Researcher: The target is a nucleotidyltransferase from Cyanophyceae: MIGIHKTPSLTADTILESLREMFPQIQKQYQISTLGILGSYVRGEATEASDIDLLIEFQPDIRFGLIAYCQLENYLSEKLGKQVDLVTKDGLKPDVGENILKEVVYL

The starting minibinder is: QSEYFYYGRELKEKFHELRELFHEFLKDKEKSDGSEDIFEEILELIEDDFLFPNFDEEDYEKQLEKLEKIIKILKKLLKKQ

Here is the predicted structure of the unmutated complex.
């Protein structure tokens, strides 16, 4: 058996734990309705090259510009230590998006 | 594969390119200049045209075209440095 190597690793569970810690603040600041993780981390297929895919919805009367949206994405990337790909539910493509929604793990 | 599960990915990639160009521009201009005015002009162009979360293909393509124009302008300004 190979000796234990110190490897910092991200799993869906560790990502969710980190998100839950920061969620009360970002929910208030950005008026978030729901936040979840999807993609390779949920499917157990993530590699070192994988982005963290997050699904987000905002409160109904909120309008976001692209700048504020990307600032939130950058903030999450910095806090999680890995690139976040922040996806709105409305931005999902119909065919693939329906299957993707089945795998989402919400906070 | 070239197919992503959502419409906004290329739009975000273009915005990240824009931010990197601005970072490079500001790095060379820290002392004093008009770089804040140029950044503000680009912000005004961007803010009026974002329709989150309301994407259809026509709105998406219009937003991409606007970001590409802004990127072209900023690259031109960086060459003048």
């Amino acid at each position: 058996m190979i000796g234990i190597h110190k490897t910092p690793s991200l799993t869906a569970d560790t990502i969710l734990e980190s998100l839950r810690e920061m969620f009360p603040q970002i929910q208030k600041q950005y008026q978030i309705s729901t936040l979840g993780i999807l993609g390779s981390y949920v499917r157990g297929e993530a590699t070192e090259a994988s982005d963290i895919d997050l699904l987000i919805e905002f409160q109904p009367d909120i309008r976001f510009g692209l700048i504020a949206y990307c600032q939130l994405e950058n903030y999450l990337s910095e806090k999680l230590g890995k690139q976040v790909d922040l996806v709105t539910k409305d931005g999902l493509k119909p065919d693939v998006g329906e299957n993707i929604l089945k795998e989402v793990v919400y906070l | 594969q070239s197919e992503y599960f959502y419409y906004g990915r290329e739009l975000k990639e273009k915005f990240h390119e824009l931010r990197e160009l601005f970072h490079e521009f500001l790095k060379d201009k820290e002392k004093s200049d008009g770089s804040e005015d140029i950044f503000e002009e680009i912000l005004e162009l961007i803010e009026d045209d974002f329709l989150f979360p309301n994407f259809d293909e026509e709105d998406y393509e219009k937003q991409l075209e606007k970001l590409e124009k802004i990127i072209k302008i900023l690259k031109k300004l960086l060459k003048k440095q």

Modeller: However plausible, the structures and binding effects described here are all predicted, not measured.

Researcher: What happens with the binder replacements F5N, in a loop, and L67R, in helix 3?

Modeller: The starting design has no reliable placement on the target, so the old contacts are unknown. This variant comes out behind in the prediction. It cannot be placed either, leaving the setback unexplained.

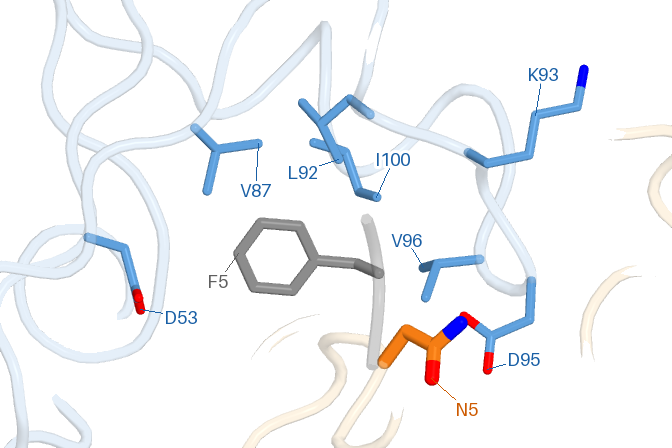
Binder replacement F5N near target V87, L92, V96 and I100, with the old side chain gray, the new one orange and target residues blue. Here and below, any dashes link polar atoms that lie close in one sampled model; the text counts only contacts that most of the models share.

Researcher: And the loop replacements Y6V and L51Q?

Modeller: Again the old contacts are unknown, and the prediction puts the variant behind the start. Its position is too uncertain to suggest why.

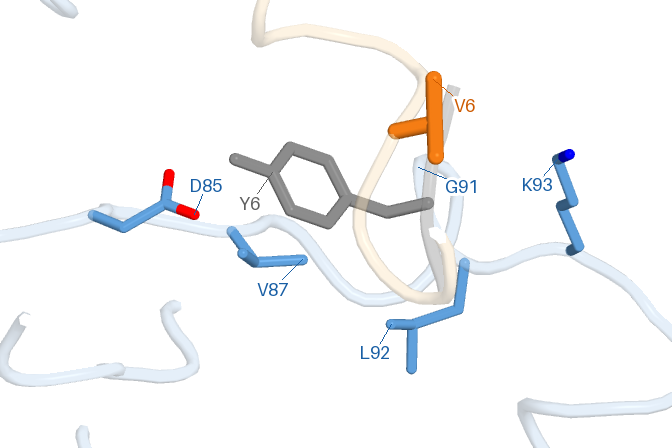
Y6V near target V87, G91 and L92.

Researcher: What about Q1S and L51I, also in loops?

Modeller: This pair comes out ahead and becomes the current lead. The binder now settles into place, with I51 against target R63 and S1 making no lasting contact. That points toward the isoleucine, though neither replacement is tested alone.

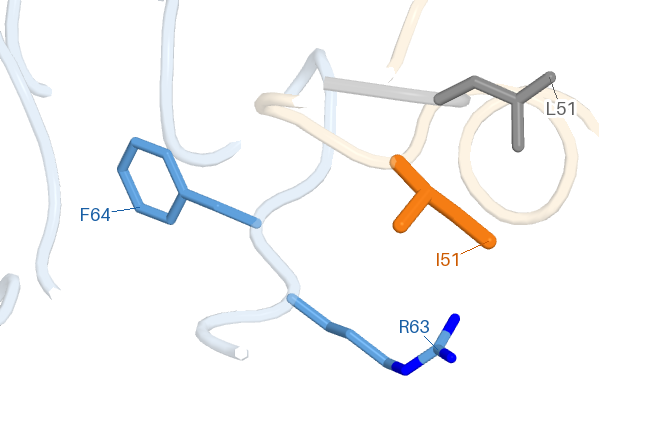
L51I beside target R63 and F64.

Researcher: How do F52I, in a loop, and K69E, in helix 3, fare?

Modeller: Binder F52 rests on target L66 and Y69 and shares a backbone hydrogen bond with F64; binder K69 has no regular partner. The variant comes out about level and is not kept. Isoleucine preserves those contacts, which suggests another hydrophobic side chain can serve here.

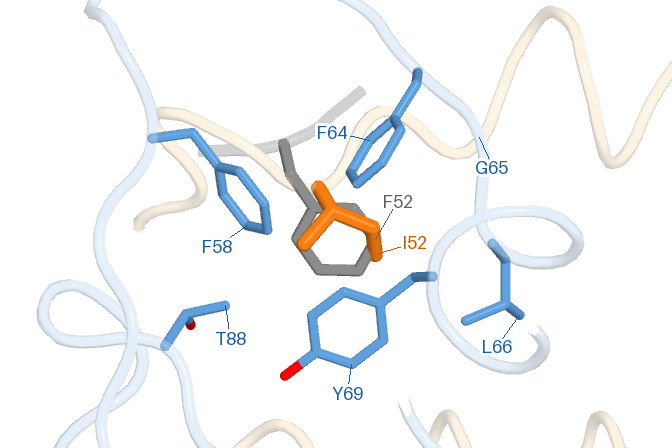
F52I among target F64, L66 and Y69.

Researcher: What of Y7W in the opening loop, with H16Q in helix 1?

Modeller: Binder Y7 bonds backbone to backbone with target G91 and leans on K93, while binder H16 touches target C70. The variant falls behind in the prediction. It loses its defined placement, so the cause could be either replacement.

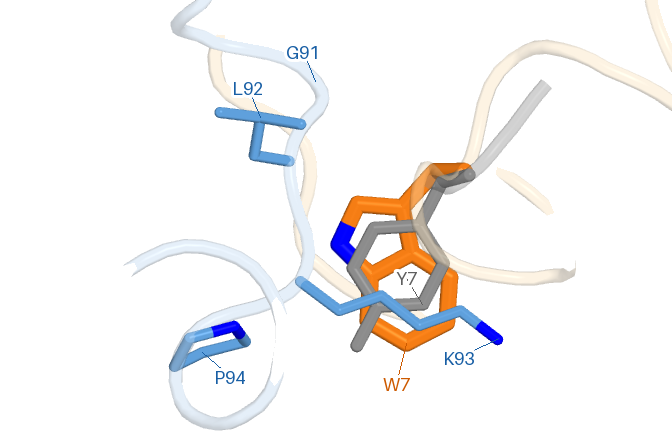
Y7W near target G91 and K93.

Researcher: Suppose H16R comes with the loop replacement P53V?

Modeller: The histidine contacts target C70, and the proline target D90. The prediction is roughly a tie, so the current lead stays. Arginine forms a salt bridge with target E73, and valine meets target F58, F64 and Y69. However, binder F52 loses its backbone bond, perhaps cancelling those gains.

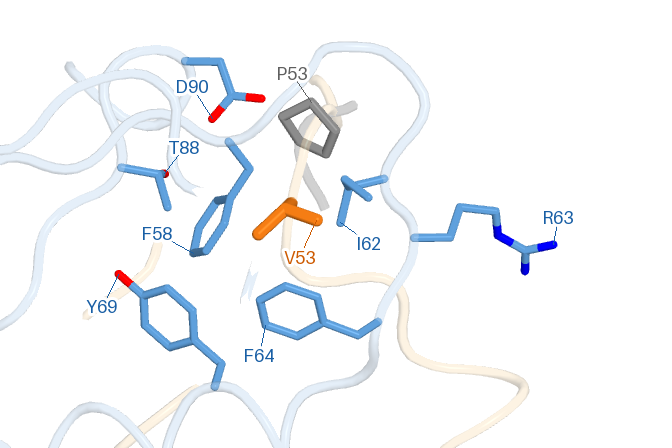
P53V with target F58, F64, Y69 and D90.

Researcher: What do F15G, in helix 1, and F50I, in a loop, do?

Modeller: Both phenylalanines touch target L66, and binder F15 also covers target I67 and C70. The variant comes out far ahead in the prediction, and both replacements carry forward. Binder I50 still sits against target L66 and adds a backbone hydrogen bond to it. Glycine only grazes the patch, but binder L18 and R19 now reach target I67 and C70, respectively. Shedding two bulky rings may let helix and loop seat more closely.

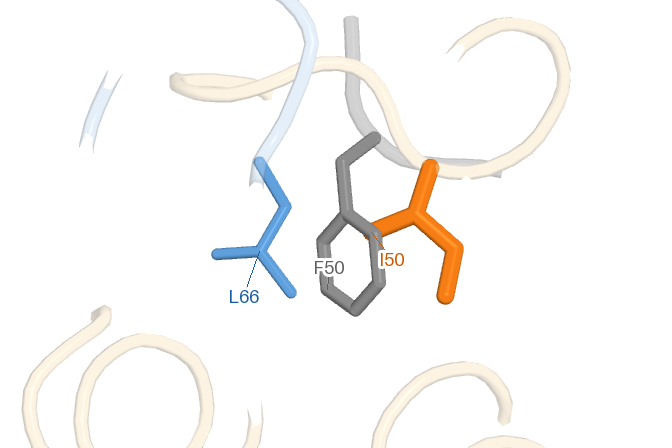
F50I beside target L66.

Researcher: How about Y7M, I51V and F55Y, all in loops?

Modeller: Binder Y7 holds target G91 and K93, binder I51 meets target R63, and binder F55 lies on target G91. Together the replacements come out ahead, giving a new current lead. Methionine keeps the backbone bond and nestles against both G91 and K93, valine adds target F64, and tyrosine just brushes target D90. Binder N54 also gains a hydrogen bond to D90. Slimmer side chains at 7 and 51 may fit better, but the credit cannot be divided.

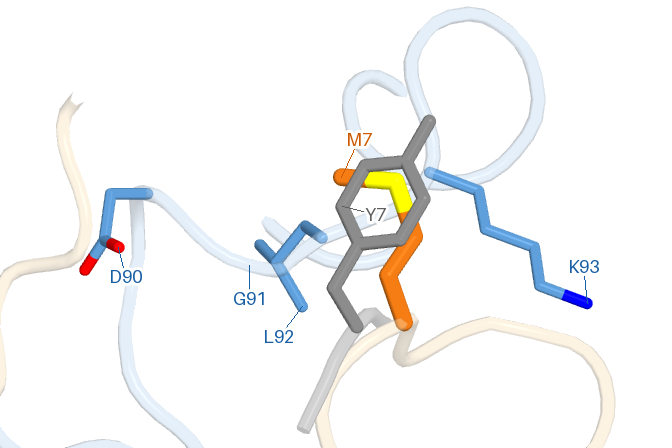
Y7M beside target G91 and K93.

Researcher: And S35R and E47N in helix 2, with V51I?

Modeller: Binder E47 hydrogen-bonds to the backbone of target L66, I67 and A68. The valine touches target R63 and F64, and the serine has no stable contact. This variant lands behind. Asparagine keeps those bonds and arginine finds no partner, while isoleucine loses R63. Glutamate's negative charge probably suits the exposed backbone NH groups at the start of this target helix better than a neutral amide does.

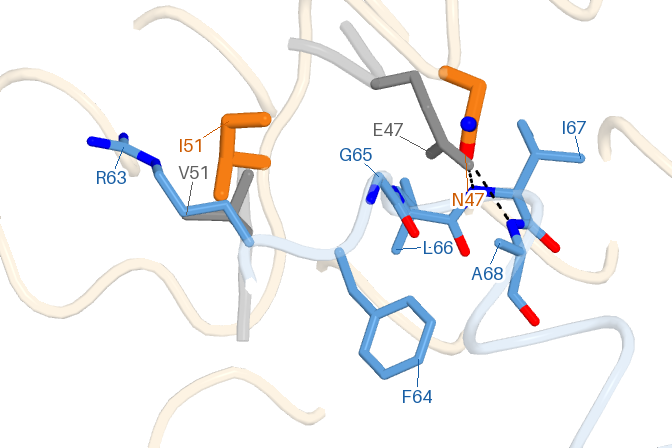
E47N and V51I along target R63 through A68.

Researcher: What if E47N is paired with I50L?

Modeller: Both old residues bond to the backbone at target L66. The prediction leaves this pair far behind. Leucine touches L66 without the backbone bond, and asparagine now merely skims target G65. Since asparagine can keep its bonds alongside binder I50, isoleucine's branching near the backbone may help hold this stretch in shape.

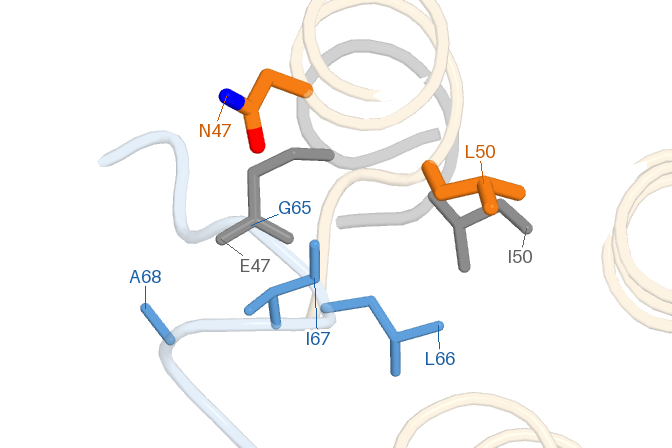
E47N and I50L near target G65 through A68.

Researcher: Where does combining F5A, H16R and I50L leave things?

Modeller: Binder F5 fills a hydrophobic pocket of target L38, V87, L92, V96 and I100. The histidine contacts target C70 and E73, and the isoleucine target L66. The variant comes out far behind, with no dependable placement. Alanine would leave that pocket largely empty, although I50L is also suspect.

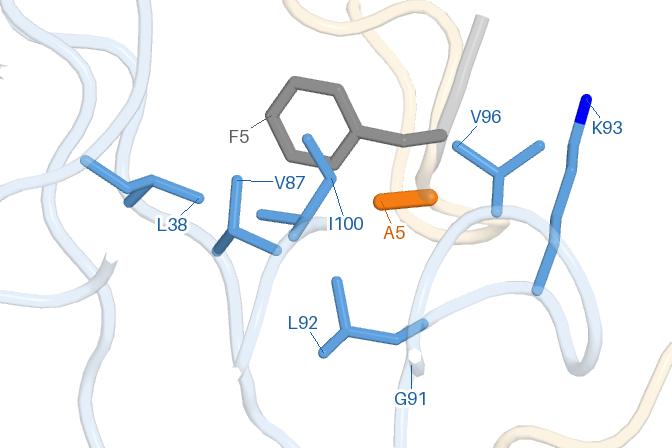
F5A among target L38, V87, L92, V96 and I100.

Researcher: What about F52I and P53V together?

Modeller: Binder F52 lies against target L66, Y69 and T88, and the proline against target D90. The combination trails the current lead in the prediction. Isoleucine keeps its backbone bond but gives up L66 and T88, while valine reaches target F58, F64 and T88. Binder F5 also loses part of its pocket. Each replacement appears in an earlier tie, so the cost may depend on the pairing or the changed surroundings.

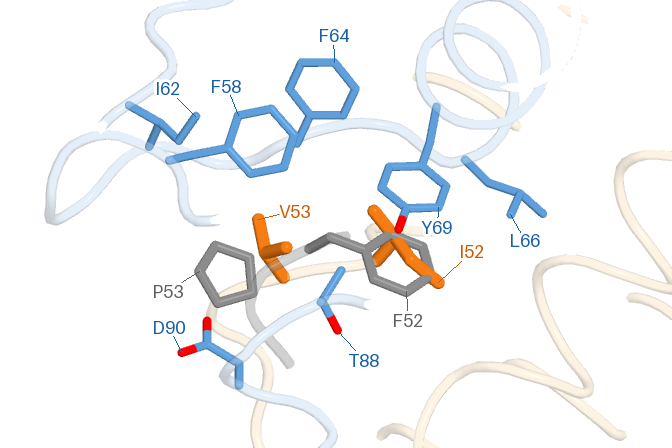
F52I and P53V near target F58, F64, Y69 and T88.

Researcher: How does R19M, in helix 1, do with V51I?

Modeller: The arginine lies along target I67, C70 and Q71, and the valine spans target R63 and F64. This one comes out behind. Methionine keeps the same neighbours, but isoleucine loses F64 and contacts shift in the binder's opening loop. Both variants restoring I51 drop one of valine's partners, hinting that the extra carbon fits less well.

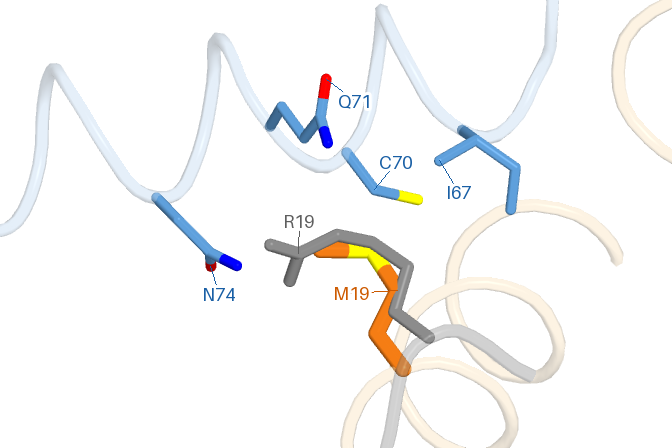
R19M beside target I67, C70 and Q71.

Researcher: And S1N at the chain's start, with L43W and E47Y in helix 2?

Modeller: The serine has no consistent partner, the leucine lightly touches target I67, and the glutamate caps the target helix. The variant drops far behind in the prediction and cannot be placed with confidence. Two large rings might crowd the helix end while removing its cap.

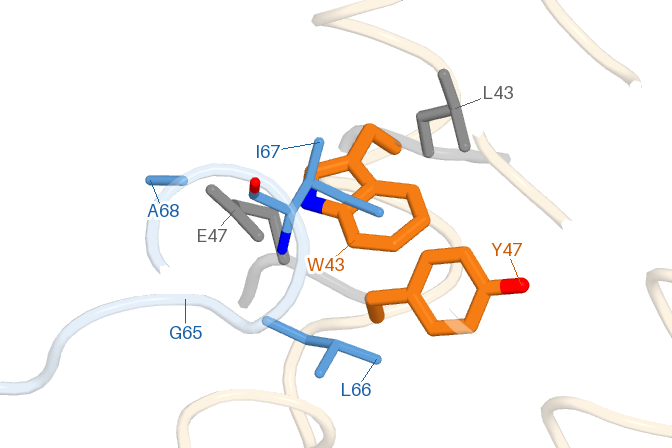
E47Y and L43W, overlaid on the earlier design's pose, near target G65 through A68.

Researcher: What comes of H16R with E47N?

Modeller: The histidine touches target C70 and bonds to E73; the glutamate grips the backbone of target L66 through A68. The prediction places the variant behind. Arginine makes salt bridges with target E73 and D85, and asparagine retains the cap, but binder Y6 loses its hold on target T88. The new bridges apparently cannot offset that loss or the missing charge at 47.

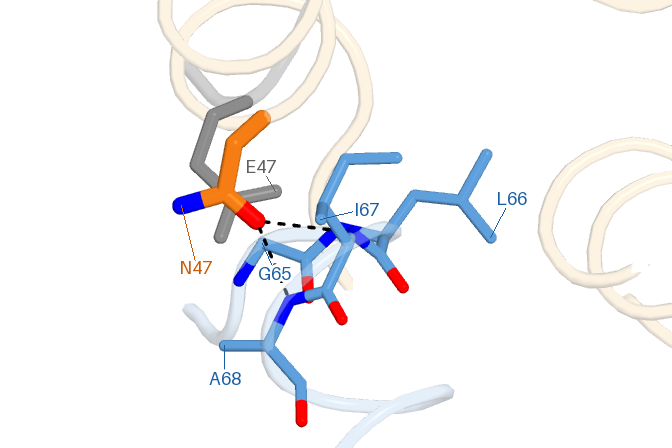
E47N beside target L66, I67 and A68.

Researcher: What about H16N and I50Y, plus D48N in helix 2?

Modeller: The histidine engages target C70 and E73, the isoleucine target L66, and the aspartate nothing steadily. This variant comes out far behind, without a clear position on the target. Tyrosine returns a ring to position 50, plausibly disrupting the backbone bond, but no contacts confirm that.

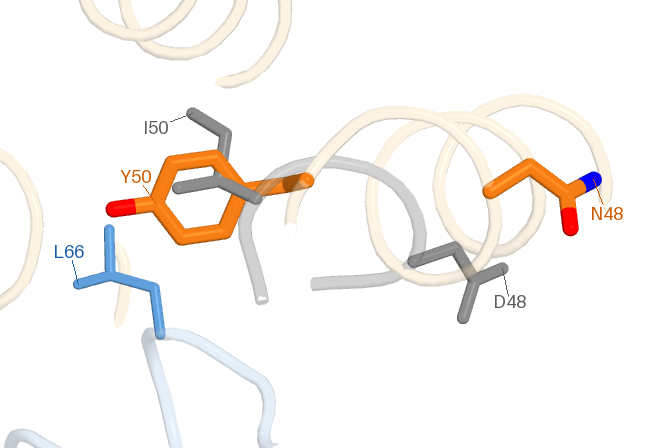
I50Y and D48N with target L66.

Researcher: Which design is best overall?

Modeller: The one carrying Q1S, Y7M, F15G, F50I, L51V and F55Y, far ahead of the start in the prediction and with a confidently modelled interface: SSEYFYMGRELKEKGHELRELFHEFLKDKEKSDGSEDIFEEILELIEDDIVFPNYDEEDYEKQLEKLEKIIKILKKLLKKQ

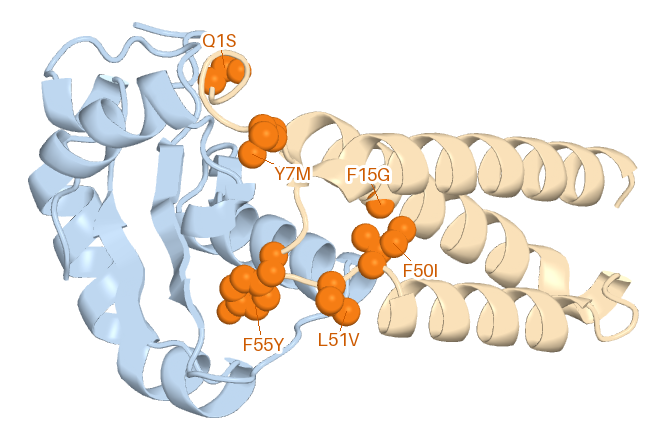
The whole final complex, with the target pale blue, the binder pale orange and side chains differing from the start as orange spheres.

Researcher: What does this target want from a binder?

Modeller: The predictions favor two loops that combine backbone hydrogen bonds with hydrophobic packing. In one, binder F5 supplies a large nonpolar group for the pocket around target L92 and V96, binder Y6 packs and bonds at target T88, and flexible M7 pairs with target G91. In the other, binder I50 and F52 pair with target L66 and F64. That loop does best with isoleucine at 50, compact valine at 51 and a sizeable hydrophobe at 52.

From the binder's helices, the predictions favor glutamate at 47 to cap the target helix, little bulk at 15, and L18 and R19 against target I67. Binder R9, K12 and H16 offer positive or polar groups to target D85 and E73.

They disfavor leucine or rings at 50, small residues at 5, losing the charge at 47, and gaining salt bridges at the expense of existing contacts. Because every variant combines replacements, each single-position preference remains an inference.